The target is 3-deoxy-D-manno-octulosonic acid kinase from Desulfoluna.

Target sequence: MRIGPYTITSPLPLTPAEASILTEALPLTTMQSTATLGGRGSLQFIDGIAGKHVAIKPYLRGGLMGKVNRVYYVGRGKSRAAQEYALLKRLSETAVTTPPPFGYIESGLLLRRCWLLMETVPHDHTLASAPLTESQQEALFARLAPQMKALLDLGIHHVDLHPGNIIVTHEGLPVLIDFDKARIGIEDKKALSELYVKRWARAVIKHRLPESLSKQFASMMAKL

Starting binder: MSEIETLLTAAKRFLYGDPDETELKRVVENDTNRFGGPEGEIYAKIISDARLLLKMKAEGESEESEYFQAVREDMRERVVELSRIWKAANA

The two are predicted to dock like this:
């Protein structure tokens, strides 16, 4: 669907009114130094798009370092939003649990911007902050295990997986977030498992999280 | 030299070669930059990790401690990532 300079890609049939609401909500400053105000783009949330609560993830180019605009990318290949959307769609057919991919938005012909659309996941905590009992943590890791097995079997490296990138739902279900750096096609499952364990353990140490998170993750990964 | 190149040079010297932290300390203490997007996020995280490493050294924390090494490795990985992105943007 096209609305003005925007192309919206979604499996859901959006009305023109819903599409206008989405495009009007985008953080739209083409040369804006939002990059200078906190070092990253921000998520925005919109209710009532095809009956969903939608999160909008912008893909911002860095600051005016060198000759390229901060908010645009150059080229005709798949946008970063289209690439992450495709990965999340692929994962939705597996045991891996992510925020459901809703679509993506692209703008421009040569100097382009993109945004990923996802359904929000209601939660109060990531695993880094969740006040879990020992039995609740065991149950969470039992639910995480088939997700990690699927990632290993698919040869997918999240790159940045640690307790801060796992949403804990109100029902205690682990939901994995931030696949924007993910790498595909890693054939050595043992090496991939070691990369996951090492990255996780470093985050637990750096952020002074309970050691039980590292011990239980490593034990789980060793059984896969 | 851009702020990114200045930071990367100072951080690489700290990580890989020069035991003298003076250049990194100067860059971190004088930093007022606010960049957006992925490069800005990585830049800000490198600055934050560098401040933490320098503070830990000034307070006598062992560089061999697990905590120091975890922060150092995070900074190292981000220096590699930002270097790759910056090189690609200027190719």
């Amino acid at each position: 669907m096209r609305i003005g300079p925007y192309t919206i890609t979604s499996p859901l049939p959006l009305t023109p009114a819903e599409a206008s609401i989405l495009t009007e909500a985008l953080p739209l400053t083409t040369m804006q130094s939002t990059a200078t105000l906190g070092g990253r783009g921000s998520l925005q949330f919109i209710d009532g798009i095809a009956g969903k609560h939608v999160a909008i993830k912008p893909y911002l180019r860095g600051g005016l370092m060198g000759k390229v605009n901060r908010v645009y990318y150059v080229g005709r290949g798949k946008s970063r939003a289209a690439q992450e959307y495709a990965l999340l769609k692929r994962l939705s057919e597996t045991a891996v649990t992510t925020p459901p991919p809703f679509g993506y938005i692209e703008s421009g012909l040569l100097l382009r911007r993109c945004w990923l659309l996802m359904e929000t996941v209601p939660h109060d905590h990531t695993l880094a902050s969740a006040p879990l009992t020992e039995s609740q943590q065991e149950a969470l890791f039992a639910r995480l295990a088939p997700q990690m097995k699927a990632l290993l079997d698919l040869g997918i490296h999240h790159v940045d997986l640690h307790p801060g990138n796992i949403i804990v739902t109100h029902e205690g279900l682990p939901v994995l977030i931030d696949f924007d750096k993910a790498r595909i096609g890693i054939e050595d499952k043992k090496a991939l498992s070691e990369l996951y364990v090492k990255r996780w353990a470093r985050a637990v140490i750096k952020h002074r999280l309970p050691e039980s998170l590292s011990k239980q993750f490593a034990s789980m990964m060793a059984k896969l | 030299m851009s702020e990114i190149e200045t930071l990367l040079t100072a951080a690489k010297r700290f990580l890989y070669g020069d035991p003298d932290e003076t250049e990194l300390k100067r860059v971190v203490e004088n930093d007022t930059n606010r960049f957006g997007g992925p490069e800005g996020e990585i830049y800000a995280k490198i600055i934050s990790d560098a401040r933490l490493l320098l503070k830990m050294k000034a307070e006598g924390e062992s560089e061999e401690s697990e905590y120091f090494q975890a922060v150092r490795e995070d900074m190292r990985e981000r220096v590699v990532e930002l270097s790759r992105i910056w090189k690609a943007a200027n190719a």

All structures and outcomes described here are computational predictions, and none is an experimental measurement.

## Positions 4 and 70

With threonine in place of the binder's Ile4 and serine in place of Ala70, the first mutant ranks lower than the starting design, which remains the reference, the best design so far. Ile4 lies against target Met65, and Ala70 against target Ile205 and Lys206. The mutant cannot be placed reliably, perhaps because hydroxyl groups suit these hydrocarbon contacts poorly.

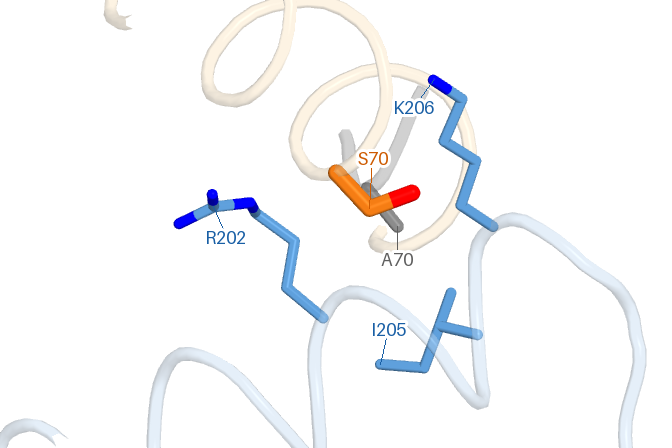
Serine in place of binder Ala70, with the old side chain gray, the new one orange, and target Arg202, Ile205 and Lys206 blue. These views use one predicted model apiece and draw its polar contacts as dashes; the text counts only contacts that most of the models share.

## Positions 35 and 39

Tryptophan in place of the binder's Phe35 and aspartate in place of Glu39 leave the ranking essentially unchanged. Both original residues touch target Met65; in a shifted pose, Trp35 meets target Gly63 and Asp39 target Leu64. Binder Pro38 also reaches target Arg80, and binder Asp74 pairs with target Arg199. The rearrangement brings no net gain, and neither swap is kept.

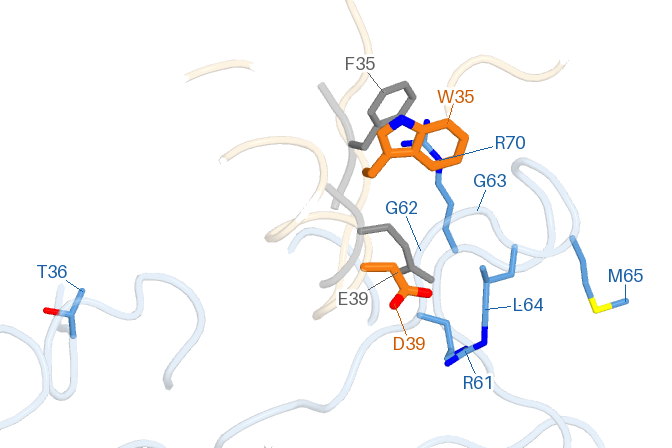
Tryptophan and aspartate in place of binder Phe35 and Glu39, near target Gly63, Leu64 and Met65.

## Positions 41 and 73

Arginine in place of the binder's Glu41, with aspartate in place of Glu73, is predicted to impair binding severely. The glutamates rest against target Arg40 and Arg202, respectively. No dependable pose emerges, but reversing a charge beside one arginine and shortening an acid beside the other could each be costly.

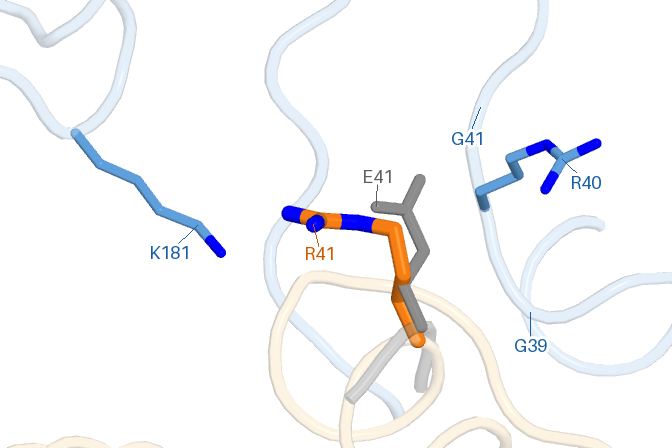
Arginine in place of binder Glu41, overlaid on the earlier pose near target Arg40 and Lys181.

## Positions 36 and 67

A mutant carrying asparagine in place of the binder's Gly36 and phenylalanine in place of Tyr67 ranks far lower, with its position on the target unresolved. Gly36 grazes the target loop from Arg61 to Gly63, while Tyr67 lies against target Lys206 and Arg208. The binder's loop may need glycine's flexibility, or position 67 a polar tip.

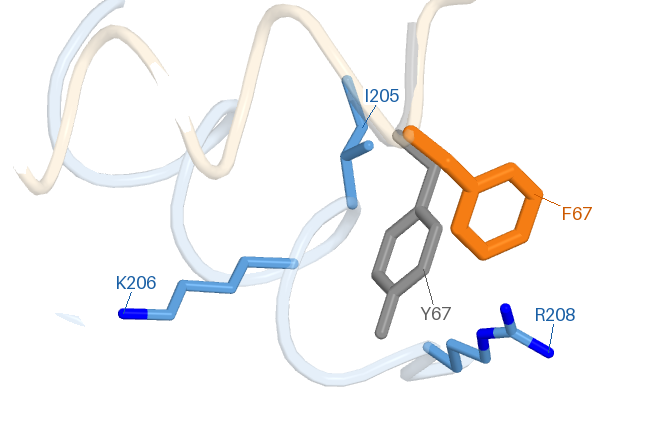
Phenylalanine in place of binder Tyr67, overlaid on the earlier pose near target Ile205, Lys206 and Arg208.

## Positions 67 and 84

Arginine in place of the binder's Tyr67 and alanine in place of Arg84 are predicted to improve binding, and this mutant becomes the reference. As the pose shifts, Arg67 lies along target Ile205 and Arg208 and hydrogen-bonds to the backbone of target Lys206. That bond plausibly outweighs the like charge of Arg208. Position 84 has no lasting contact before or after, though an indirect contribution remains possible.

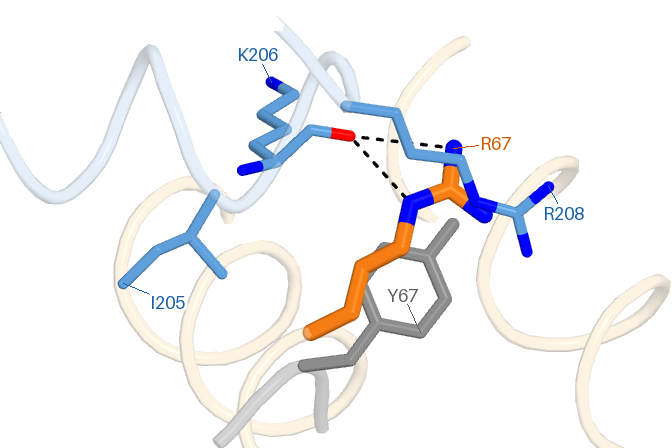
Arginine in place of binder Tyr67, beside target Ile205, Lys206 and Arg208.

## Positions 73 and 81

Aspartate in place of the binder's Glu73, now with alanine in place of Glu81, ranks lower. The shorter Asp73 scarcely reaches target Arg202, and Ala81 forfeits the reference's salt bridge to target Lys181. In the altered pose, binder Glu41 takes over that bridge and binder Asp74 leans on Arg202, apparently without making up the loss.

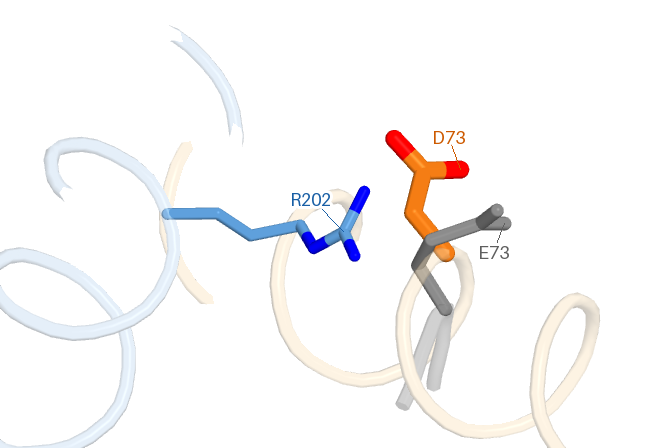
Aspartate in place of binder Glu73, beside target Arg202.

## Positions 35 and 74

With asparagine in place of the binder's Phe35 and phenylalanine in place of Asp74, the mutant ranks higher and becomes the reference. Asp74's salt bridges to target Arg202 and Lys206 give way to a ring nestled among target Arg199, Arg202, Ala203 and Lys206. Arginine and lysine have long hydrocarbon stems, so even a basic patch can accommodate an aromatic group.

Position 35 trades contact with target Gly63 for a hydrogen bond, involving backbone, to target Arg40. The pose moves, adding a backbone-to-backbone bond between binder Gly37 and target Leu60 and a salt bridge between binder Glu41 and target Arg80. Either swap may contribute to the gain.

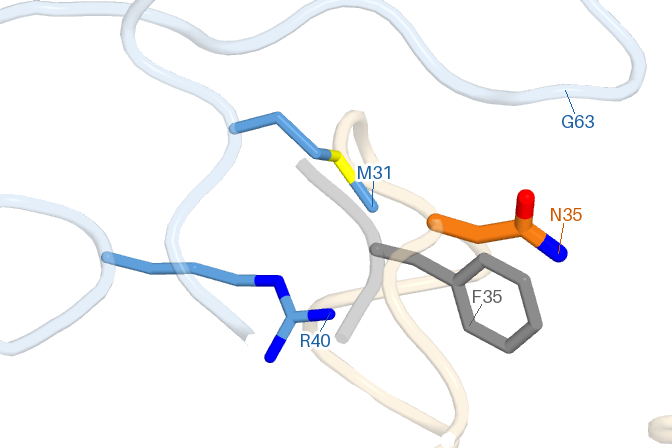
Asparagine in place of binder Phe35, with target Met31, Arg40 and Gly63.

## Positions 38 and 40

Alanine in place of the binder's Pro38 and leucine in place of Gly40 make little difference to predicted binding, and the reference stands. Position 38 leaves target Arg80 and only brushes target Met31, while Leu40 finds target Met65 and Val68. The binder shifts, bringing its Ile85 against target Val68 and Tyr72 but losing contacts with target Leu64 and the backbone bond to target Leu60. Gains and losses seem to cancel.

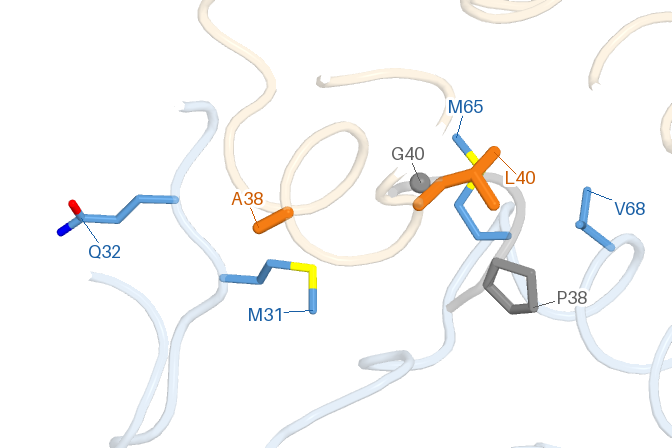
Alanine and leucine in place of binder Pro38 and Gly40, with the old binder overlaid on the new pose near target Met31, Met65 and Val68.

## Positions 34 and 66

Lysine in place of the binder's Arg34, together with asparagine in place of Glu66, ranks far lower and yields no trustworthy pose. Arg34 only skims target Arg40, whereas Glu66 rests on target Ile205. The shorter asparagine may miss that contact, although these modest changes do not readily explain so large a drop.

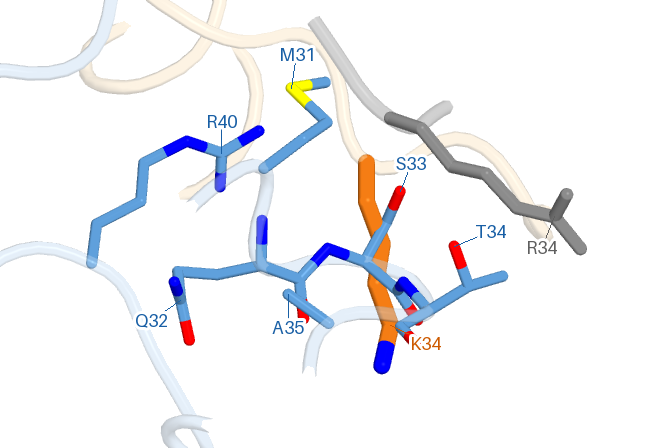
Lysine in place of binder Arg34, overlaid on the earlier pose near target Met31 to Ala35 and Arg40.

## Positions 33 and 77

Predicted binding is badly impaired by valine in place of the binder's Asn33 and alanine in place of Glu77. Asn33 is marginal to the interface, near target Arg40, but Glu77 forms a salt bridge with target Arg202. Alanine cannot supply that charge, a plausible reason why the mutant has no settled placement.

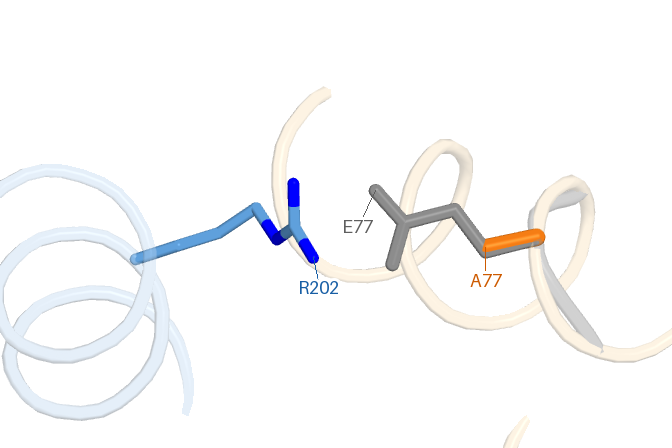
Alanine in place of binder Glu77, overlaid on the earlier pose near target Arg202.

## Positions 66 and 67

The mutant with lysine in place of the binder's Glu66 and isoleucine in place of Arg67 ranks much lower. Both original residues lie against target Ile205. Isoleucine's side chain cannot reproduce the hydrogen bond to the backbone of target Lys206, and Lys66 brings positive charge toward a basic surface. Either could account for the uncertain pose.

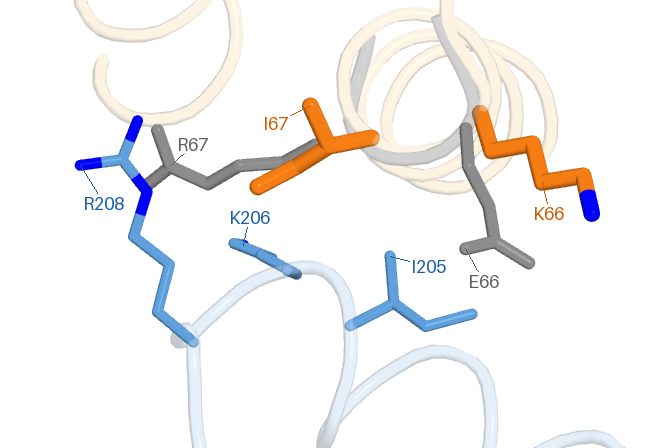
Lysine and isoleucine in place of binder Glu66 and Arg67, overlaid on the earlier pose near target Ile205, Lys206 and Arg208.

## Positions 33 and 77 revisited

Aspartate in place of the binder's Asn33 and proline in place of Glu77 are predicted to impair binding sharply, and no reliable complex results. The salt bridge to target Arg202 is again removed, and proline may also distort the binder's fourth helix. An acid at position 33, near target Arg40, evidently does not compensate.

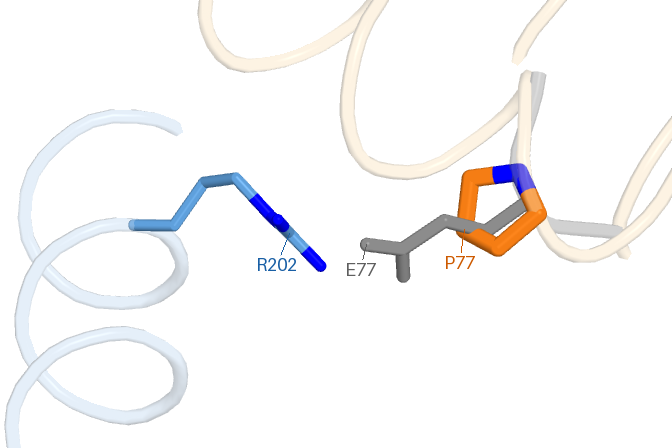
Proline in place of binder Glu77, overlaid on the earlier pose near target Arg202.

## Positions 49 and 66

Glutamate in place of the binder's Asp49, paired with aspartate in place of Glu66, ranks far below the reference and cannot be positioned with confidence. In the reference, Asp49 pairs with target Lys206 and Glu66 touches target Ile205. Both swaps preserve charge, which suggests that side-chain length matters at one or both sites.

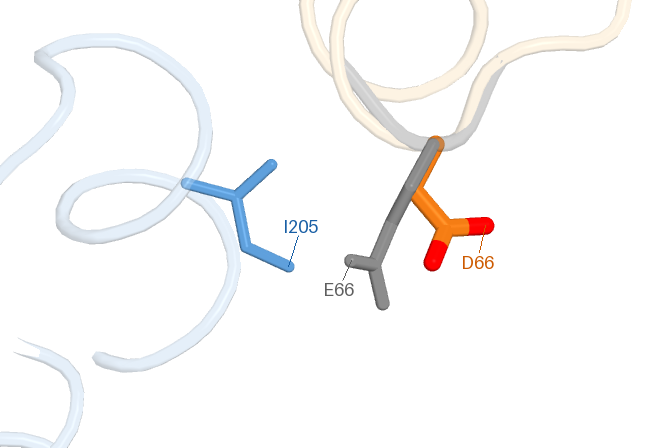
Aspartate in place of binder Glu66, overlaid on the earlier pose near target Ile205.

## Positions 40 and 71

With alanine in place of both Gly40 and Val71 of the binder, the mutant ranks far lower, its pose in doubt. Gly40 makes only glancing contact with target Arg40, while Val71 supports target Lys206. Since position 40 accepted leucine in an earlier pairing, the lost bulk at 71 is the likelier cause.

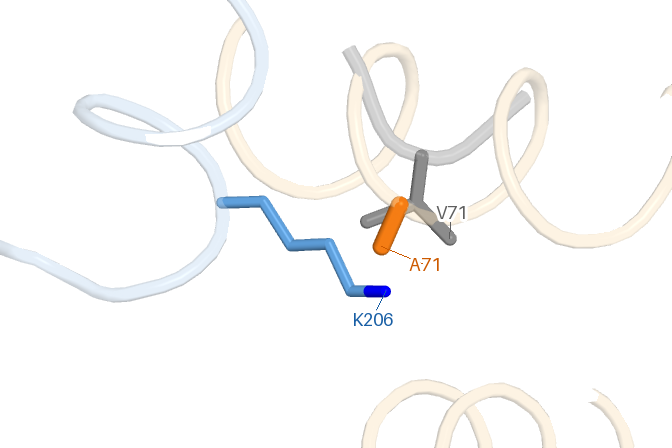
Alanine in place of binder Val71, beside target Lys206.

## Positions 33 and 78

Histidine in place of the binder's Asn33 and asparagine in place of Arg78 are predicted to improve binding, and both pass into the new reference. Neither new residue holds a lasting contact, and binder Ile4 loses touch with target Leu64. Asn33 only grazed target Arg40, but Arg78 sat close to the like charges of target Arg199 and Lys206. Relief of that repulsion is a reasonable inference, though the swaps are not tested separately.

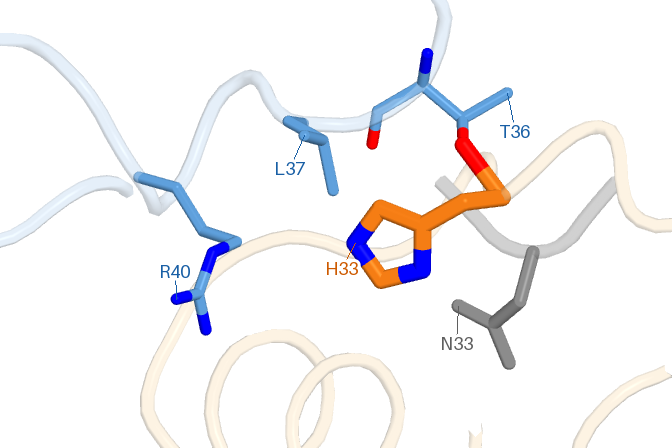
Histidine in place of binder Asn33, with target Thr36, Leu37 and Arg40.

## Positions 71 and 74

Isoleucine in place of the binder's Val71 and glutamate in place of Phe74 give a lower-ranking mutant. Ile71 keeps the contact with target Lys206. Glu74 forms a salt bridge to that lysine and touches target Arg202, but relinquishes target Arg199 and Ala203. The pose shifts, costing the backbone bond to target Leu60 and the contacts of binder Pro38 and Ala70 with target Val68 and Arg202, respectively. Filling this site appears more valuable than matching its charge.

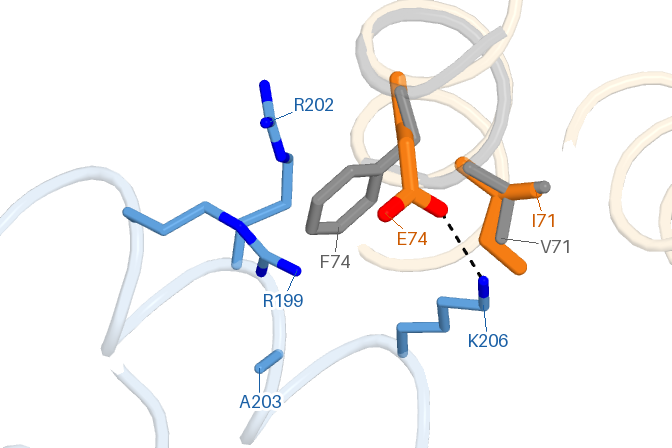
Isoleucine and glutamate in place of binder Val71 and Phe74, beside target Arg199, Arg202, Ala203 and Lys206.

## Positions 73 and 74

Leucine in place of the binder's Glu73 and valine in place of Phe74 are predicted to impair binding greatly, leaving no credible pose. Leucine removes an acid from beside target Arg202, and valine is probably too short to span the site between target Arg199 and Lys206 as the ring does.

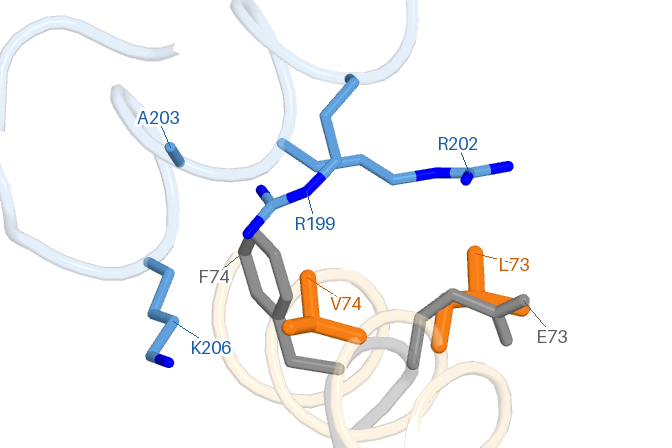
Leucine and valine in place of binder Glu73 and Phe74, overlaid on the earlier pose near target Arg199, Arg202, Ala203 and Lys206.

## Positions 74 and 77

A mutant with methionine in place of the binder's Phe74 and glycine in place of Glu77 ranks far lower and lacks a reliable placement. Methionine is hydrophobic but has no flat ring. Glycine removes the salt bridges Glu77 now makes to target Arg199 and Arg202 and may loosen the helix, so methionine cannot be judged alone.

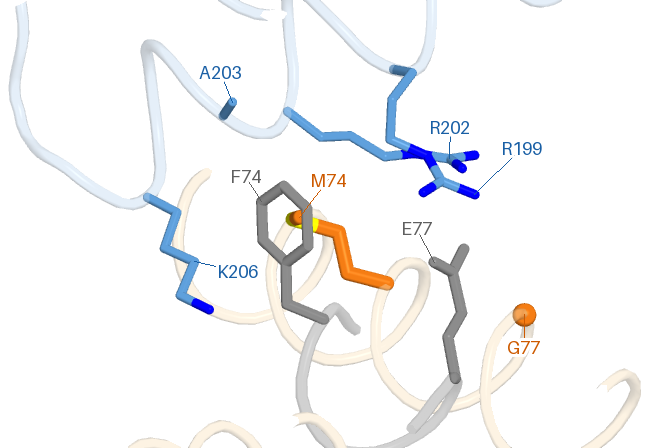
Methionine and glycine in place of binder Phe74 and Glu77, overlaid on the earlier pose near target Arg199, Arg202, Ala203 and Lys206.

## What the predictions favor

The best design carries His33, Asn35, Arg67, Phe74, Asn78 and Ala84. It ranks far higher than the start, with a confidently modelled interface.

Final binder: MSEIETLLTAAKRFLYGDPDETELKRVVENDTHRNGGPEGEIYAKIISDARLLLKMKAEGESEESERFQAVREFMRENVVELSAIWKAANA

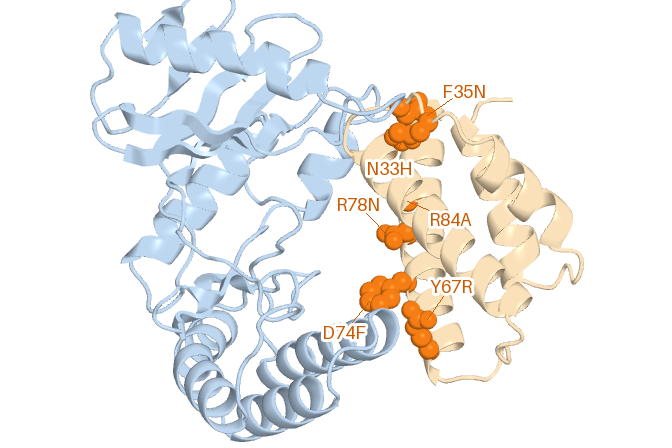
The final complex, with the target pale blue, the binder pale orange, and side chains that differ from the start as orange spheres.

The predictions favor a binder whose fourth helix covers the target's basic stretch from Arg199 to Arg208. On the binder, this means an aromatic ring at 74, a long hydrogen-bond donor at 67, and compact nonpolar residues at 70 and 71. Acids surround them: Glu66 against target Ile205, Glu73 against target Arg202, Glu77 paired with target Arg199 and Arg202, and Asp49 paired with target Lys206. A neutral residue is preferred at binder position 78.

A second region joins binder Gly37 to the backbone of target Leu60, with binder Pro38 and Glu39 against target Val68 and Leu64. Binder Glu41 and Glu81 pair with target Arg80 and Lys181, respectively.

Because every swap came in a pair, these preferences remain inferences. They argue against removing or resizing the interfacial acids, shrinking Val71, replacing the ring at 74, putting proline or glycine at 77, and placing positive charge beside the target's basic residues without a compensating interaction.